Refining a nanobody against an archaeal nucleotidyl transferase domain protein

The target, a polymerase nucleotidyl transferase domain-containing protein from a Candidatus Lokiarchaeota archaeon: MKRRKALTTERKSDVIDYLKEFVEQIKIRLELECVILYGSRARGDYQPHSDIDLMVIGNFDKPFFDRADYIYEKYNWNWGMDVLCYTPEEFEVQFKKGVVSALDSIYEGICIYGESFFKKYRDKLKILKSRGLRKDPPVWILPKSMTLD

The starting binder, a nanobody numbered sequentially along its chain: QVQLQESGGGLVQAGGSLRLSCAASGHTSSLKITGWFRQAPGKEREFVGAIPLENGITSYADSVKDRFTISRDNAKNTVYLEMNNLKPEDTAVYYCAAKTNLYGDYRSVSGYNYWGQGTQVTVSS

A model of the two together, with the target as the first chain:
């Protein structure tokens, strides 16, 4: 039986195992709070060549735009990566604003590192959803009577 | 497949203000970051500032920090460069540019996928 060689490299469990090891590598220099795989690779609706979407929350001391350089330097997987790097305070601001990537990372994401941070936001999202926040793909709908702060 | 068009350039006296616009059309959903660059006569094109379209967290070159402000109106697919307290050394052709990824060399010309034609800003003393 011919094996599709790409099957093992395309499986979600393989990339999750890689990302767990990757986190241990970048922790050498980065003080991490939480790392989340999200987007199509987390949902399972990806195209074969889709990038991964990674949310990295940590104690960054560089400006937003300069944070990813070290992460890309260490990244060594077959798929491209789009990464967002926030401090915990910045992530809170984006989450409260209802920014799609922030909400998606919590809603559909797979926590690679920092389960207590992730669970805290999962609990917050559950409350917001009980108050009428809902996802109408690709956007989130916030009822006018609700505030996120 | 993305077209960028700058507008709002012109002649202004030192100390004055101008607001430039960068209108994007075409496959704009692929765009992640808009940057502003400028090129004075005989000089290389230099970074002015950038804005990620989703989160709005701007970055600026040191020479324009506190005088220039980048903002966006995603509903209009437009990014603005508000320039205050203009100086003769701000005289240049101003370009907007757009990137389709979130990171990389956002201060370098080579990091941007799409470019506008440029708009002239002239600051008289």
């Amino acid at each position: 039986m011919k094996r599709r060689k790409a099957l093992t490299t395309e499986r979600k469990s393989d990339v999750i195992d890689y990302l767990k090891e990757f986190v241990e590598q970048i922790k050498i220099r980065l003080e991490l709070e939480c790392v989340i795989l999200y987007g199509s690779r987390a949902r399972g609706d990806y195209q074969p060549h889709s990038d991964i979407d990674l949310m990295v929350i940590g104690n960054f001391d560089k400006p937003f735009f300069d944070r990813a350089d070290y992460i890309y330097e260490k990244y060594n997987w077959n798929w491209g990566m789009d990464v967002l790097c926030y401090t915990p305070e910045e992530f809170e601001v984006q989450f409260k604003k209802g920014v799609v990537s922030a909400l998606d990372s919590i809603y559909e994401g797979i926590c690679i590192y920092g389960e207590s941070f992730f669970k805290k936001y999962r609990d917050k999202l559950k409350i917001l959803k009980s108050r009428g926040l809902r996802k109408d793909p690709p956007v989130w709908i916030l009822p006018k009577s609700m505030t996120l702060d | 497949q993305v077209q960028l068009q700058e507008s709002g350039g012109g002649l202004v006296q030192a100390g004055g203000s101008l607001r430039l616009s960068c209108a994007a059309s075409g496959h704009t959903s692929s765009l992640k970051i808009t940057g502003w660059f400028r090129q004075a006569p005989g000089k290389e094109r230099e970074f002015v500032g950038a804005i990620p379209l989703e989160n709005g967290i701007t970055s600026y070159a040191d020479s324009v920090k506190d005088r220039f402000t980048i903002s966006r109106d995603n509903a209009k697919n437009t990014v603005y460069l508000e320039m205050n307290n203009l100086k003769p050394e701000d005289t240049a052709v101003y370009y907007c540019a757009a990137k389709t990824n979130l990171y990389g060399d956002y201060r370098s010309v080579s990091g941007y996928n799409y470019w506008g034609q440029g708009t002239q800003v002239t600051v008289s003393s």

The site on the target combined an aromatic patch, Phe64 and Phe65, with a strand running from Met81 to Tyr86. Nearby lay Tyr72, Val99, Ser101 and the acidic Asp51, Asp66 and Asp82. The nanobody reached it with Ile33 of CDR1 and with its CDR2 and CDR3 loops. Every structure and outcome we will discuss was computed, and none was confirmed by experiment.

1. With I33L/N55G adopted, the target was predicted to be held about as tightly as before. Leu33 rested on the target's Phe65, as isoleucine had. In CDR2, Gly55 gave up asparagine's hydrogen bond to the target's Tyr86, but the backbone of neighbouring Gly56 took over. The binder's Lys32 also paired with target Asp53, while Pro52 and Glu54 lost some packing. These exchanges may have cancelled out, and we kept the starting design.

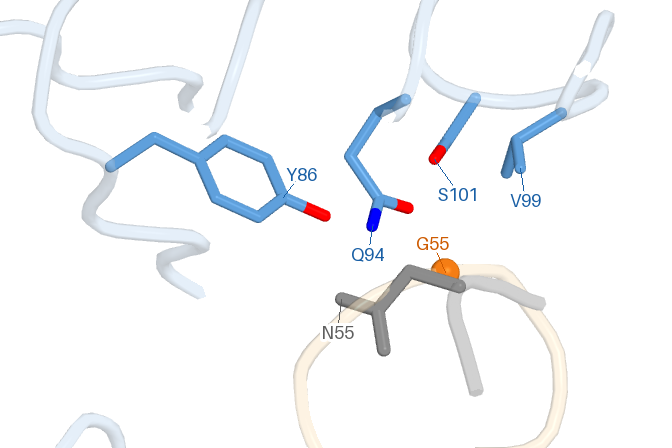
N55G near target Tyr86, Gln94, Val99 and Ser101, with the old binder laid onto the new pose, the old side chain gray, the new one orange and target residues blue. Only one of the repeated predictions is pictured each time, with dashes for its possible hydrogen bonds; a bond that most other predictions lack is treated as absent in the text.

2. The computed verdict on I33F/Y103F was that binding worsened. Phe33 still met the target's Phe65, and Phe103 in CDR3 kept its place against target Tyr72 while also touching Asp82. The binder's Glu54 gained a hydrogen bond to the backbone of target Val100, but Pro52 came away from target Phe64. The larger ring at 33 may have displaced CDR2, or a nonpolar ring may have suited the nearby aspartate poorly. Neither mutation was retained.

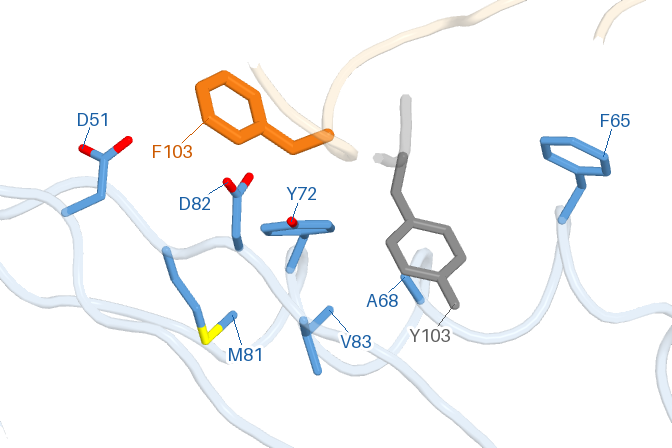
Y103F with target Asp51, Tyr72, Met81 and Asp82.

3. One change was made to the binder, N55H, and the modelled outcome was a steep decline in binding. Asparagine had hydrogen-bonded to the target's Tyr86; with histidine, the complex could not be placed reliably. Since glycine had been tolerated here, crowding by the ring seemed a likelier cause than a lost bond.

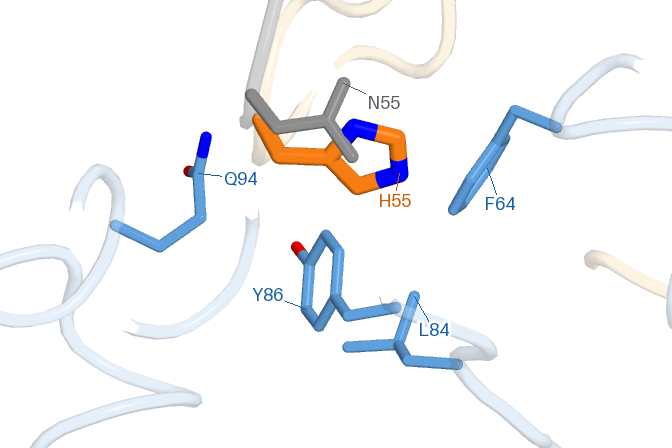
N55H with target Phe64, Leu84, Tyr86 and Gln94.

4. With the running best as the baseline, I33L left predicted affinity essentially level. Leucine covered the target's Phe65 much as isoleucine did, although the binder's Leu102 slipped off target Leu84. Either aliphatic shape apparently served, and Ile33 stayed. This also suggested that N55G had been roughly neutral in step 1.

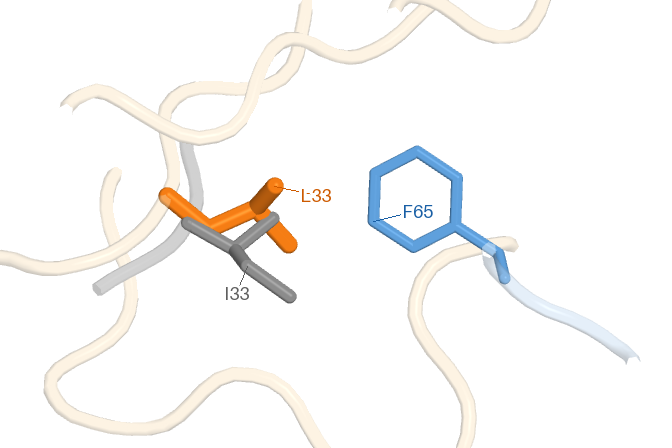
I33L beside target Phe65.

5. As a result of L102I/R107N, predicted affinity was lost. Ile102 kept leucine's packing on the target's Leu84 and added Asp82. Further along CDR3, the short, neutral Asn107 found no lasting partner, where arginine had formed a salt bridge with target Asp66. That missing charge pair was a plausible cost, though the mutations were not separated, and both were discarded.

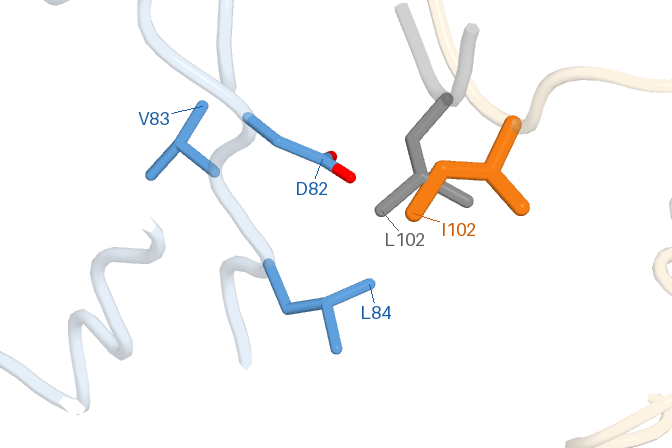
L102I with target Asp82, Val83 and Leu84.

6. Against the running best, I33V/L102I was computed to be about equivalent. Val33 still reached the target's Phe65. Ile102 now left target Leu84 and only grazed Phe64 and Phe65, while the binder's Asn55 and Ile57 gained packing on target Tyr86 and Glu90, respectively. We kept neither mutation, but isoleucine's tolerance here pointed toward R107N as the cost in step 5.

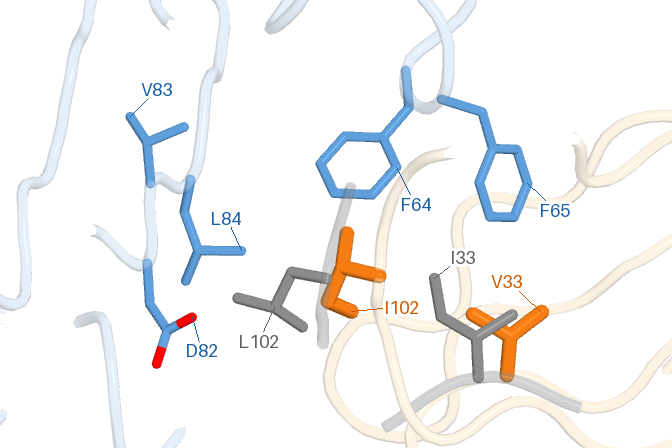
L102I and I33V with target Phe64, Phe65, Asp82 and Leu84.

7. Had we adopted N55Y/I57V, the target would have been held far more weakly, by prediction. No trustworthy arrangement emerged to show what became of Asn55's bond to target Tyr86 or Ile57's packing on target Phe64. Another ring at 55 fitted the crowding explanation, although the smaller valine could have contributed.

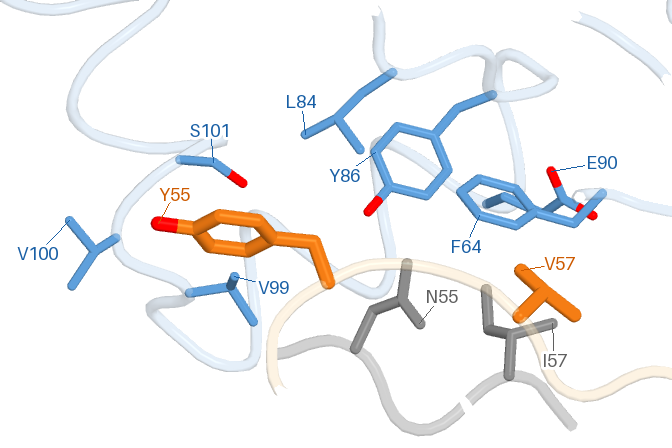
N55Y and I57V with target Phe64, Leu84, Tyr86 and Glu90.

8. For I57G/Y103W, the modelled verdict was poorer binding. Trp103 stayed on the target's Tyr72, hydrogen-bonded to Asp51 and used its backbone to bond to Asp82. Gly57, however, had no side chain to lay on target Phe64, and the binder's Asn55 traded its bond to target Tyr86 for contact with Gln94. The losses in CDR2 may have outweighed the gains in CDR3, and the pair was dropped.

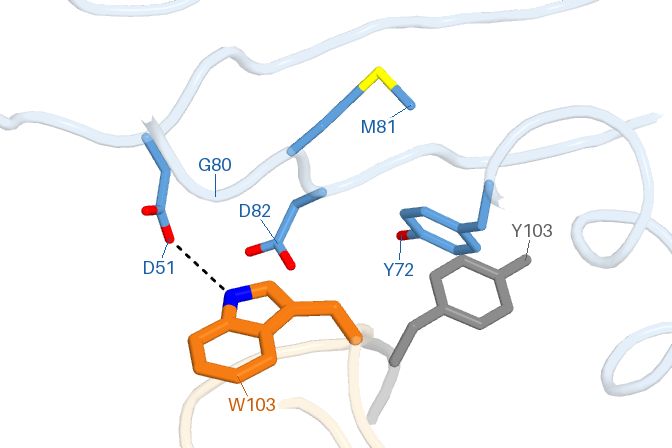
Y103W with target Asp51, Tyr72, Met81 and Asp82, the old binder laid onto the new pose.

9. The binder next received E54D/L102A, and expected binding fell sharply. Glu54 had packed on the target's Val99 and Ser101, hydrogen-bonding to both the side chain and backbone of that serine, and Leu102 had covered target Leu84. Both replacements were shorter and perhaps could not reach, but the modelled complex was too uncertain to tell.

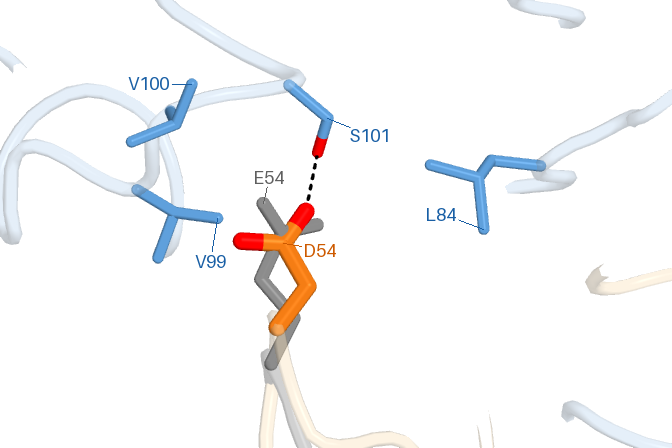
E54D with target Leu84, Val99, Val100 and Ser101.

10. Relative to the running best, N55W greatly lowered predicted affinity. Tryptophan replaced the small amide that bonded to the target's Tyr86, and no dependable binding geometry was found. Histidine, tyrosine and tryptophan had now all accompanied large losses, suggesting little room at this position.

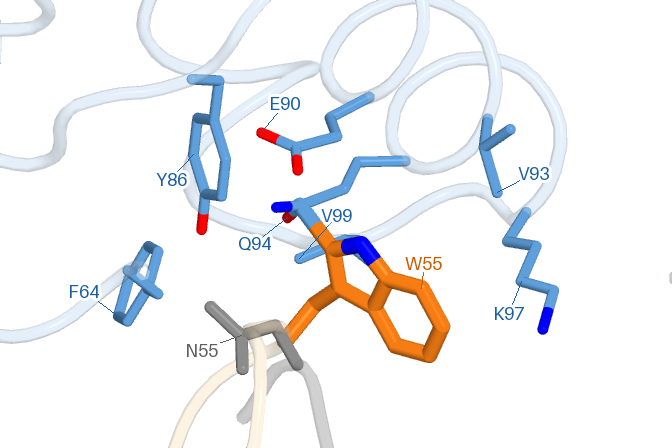
N55W with target Phe64, Tyr86, Glu90, Gln94 and Val99.

11. Through I51S/Y106D, a great deal of computed affinity was lost. The binder's Ile51 had only brushed the target's Phe65, whereas Tyr106 had packed on it and hydrogen-bonded to Asp66. Aspartate removed that ring and could have repelled the target's acid, while serine might have loosened the base of CDR2. With the complex unresolved, both ideas remained conjecture, and the starting design still stood.

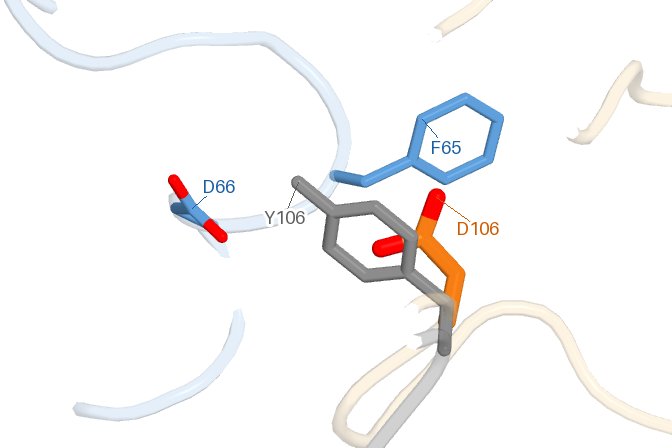
Y106D with target Phe65 and Asp66.

12. Y103R, set against the running best, was predicted to bind more strongly. Arginine preserved tyrosine's packing on the target's Tyr72, added Met81, and formed salt bridges with Asp51 and Asp82. Its long aliphatic stem and positive tip evidently suited this mixed surface, supplying a charge that phenylalanine and tryptophan lacked. This design became the running best.

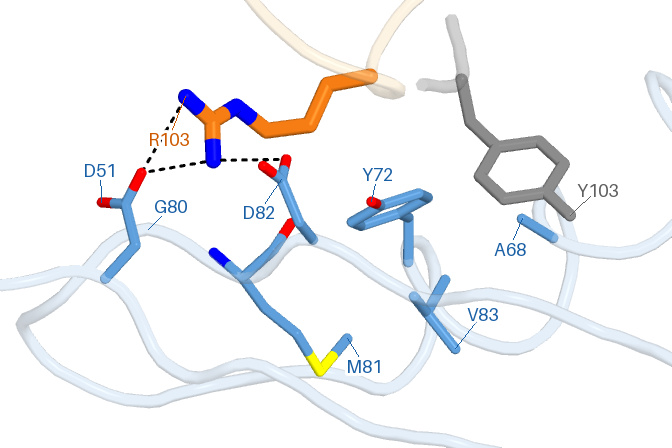
Y103R with target Asp51, Tyr72, Met81 and Asp82.

13. On adopting I57F/R107Y, the binder was expected to hold the target more tightly. Phe57 extended isoleucine's contact with the target's Phe64 to Tyr86 and Glu90. Tyr107 gave up the salt bridge to target Asp66 and made no stable contact in return. The broader packing at 57 probably outweighed that loss, and both mutations were carried forward.

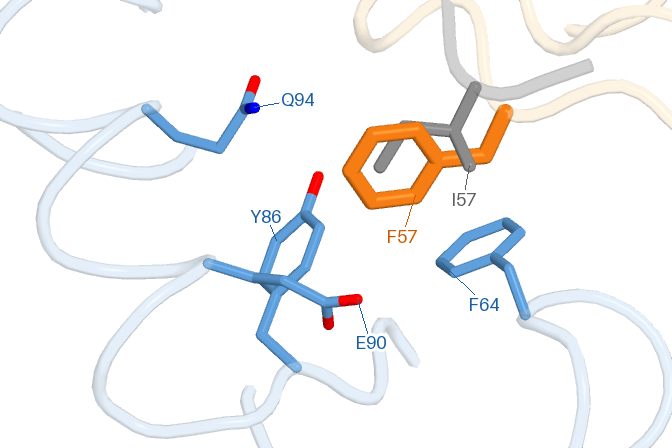
I57F with target Phe64, Tyr86, Glu90 and Gln94.

14. The predicted verdict on P52F/Y107R was improved binding. Phe52 kept proline's contacts with the target's Phe64 and Phe65 and reached Leu84, while the restored Arg107 paired again with target Asp66. The binder's Arg103 firmed up against target Met81, though Phe57 left target Tyr86. Fuller hydrophobic packing and the recovered salt bridge could both have helped, and both mutations entered the running best.

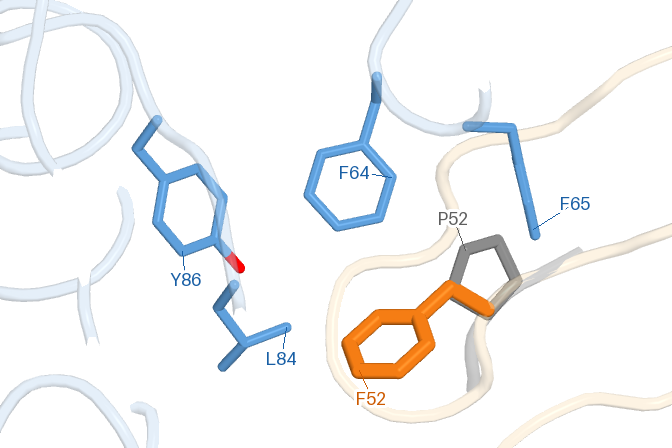
P52F with target Phe64, Phe65, Leu84 and Tyr86.

15. We then changed the binder by E54M/Y106N, and computed binding declined. Met54 packed on the target's Leu84 but abandoned Val99 and the hydrogen bonds to Ser101, which its nonpolar side chain was ill equipped to make. Asn106 still touched target Phe65 but no longer bonded to Asp66. The binder's Ile33 and Arg103 also lost packing. Either mutation could have been responsible, and neither was kept.

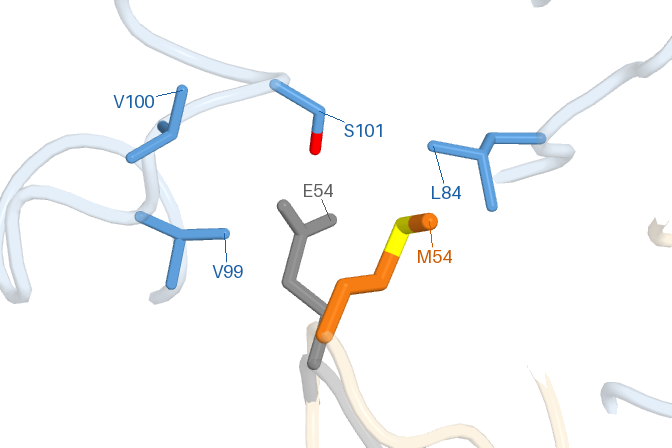
E54M with target Leu84, Val99, Val100 and Ser101.

The best design overall came from step 14 and differed from the start by P52F/I57F/Y103R. It was predicted to bind far better, with a confidently modelled interface.

Its sequence: QVQLQESGGGLVQAGGSLRLSCAASGHTSSLKITGWFRQAPGKEREFVGAIFLENGFTSYADSVKDRFTISRDNAKNTVYLEMNNLKPEDTAVYYCAAKTNLRGDYRSVSGYNYWGQGTQVTVSS

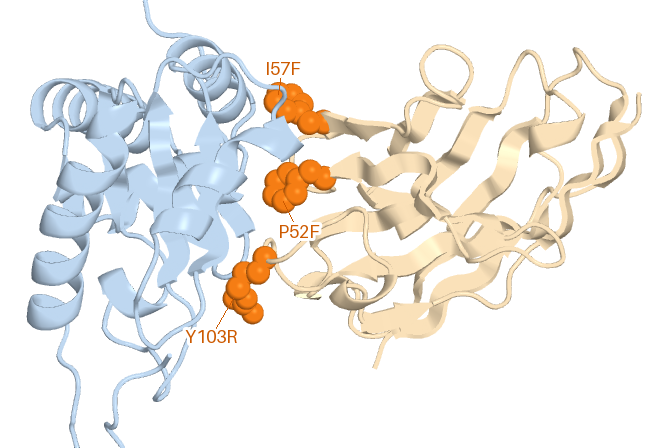
The final complex, with the target pale blue, the binder pale orange and the side chains that differ from the start as orange spheres.

So what did this target want from a binder? The predictions favored hydrophobic cover over its Phe64, Phe65 and Leu84, supplied by phenylalanines at binder positions 52 and 57, a modest aliphatic residue at 33, and leucine at 102. They favored positive charge facing its aspartates, most clearly Arg103 against Asp51 and Asp82, and less certainly Arg107 against Asp66. They also favored keeping Glu54 for hydrogen bonds to the target's Ser101, Tyr106 for its Phe65 and Asp66, and a small residue at 55 beside its Tyr86.

The clearest thing to avoid was a bulky ring at binder position 55. Shortening 54, 57 or 106, replacing glutamate with methionine at 54, and introducing Phe33 or Ala102 also accompanied predicted losses, although each was tried only alongside another mutation.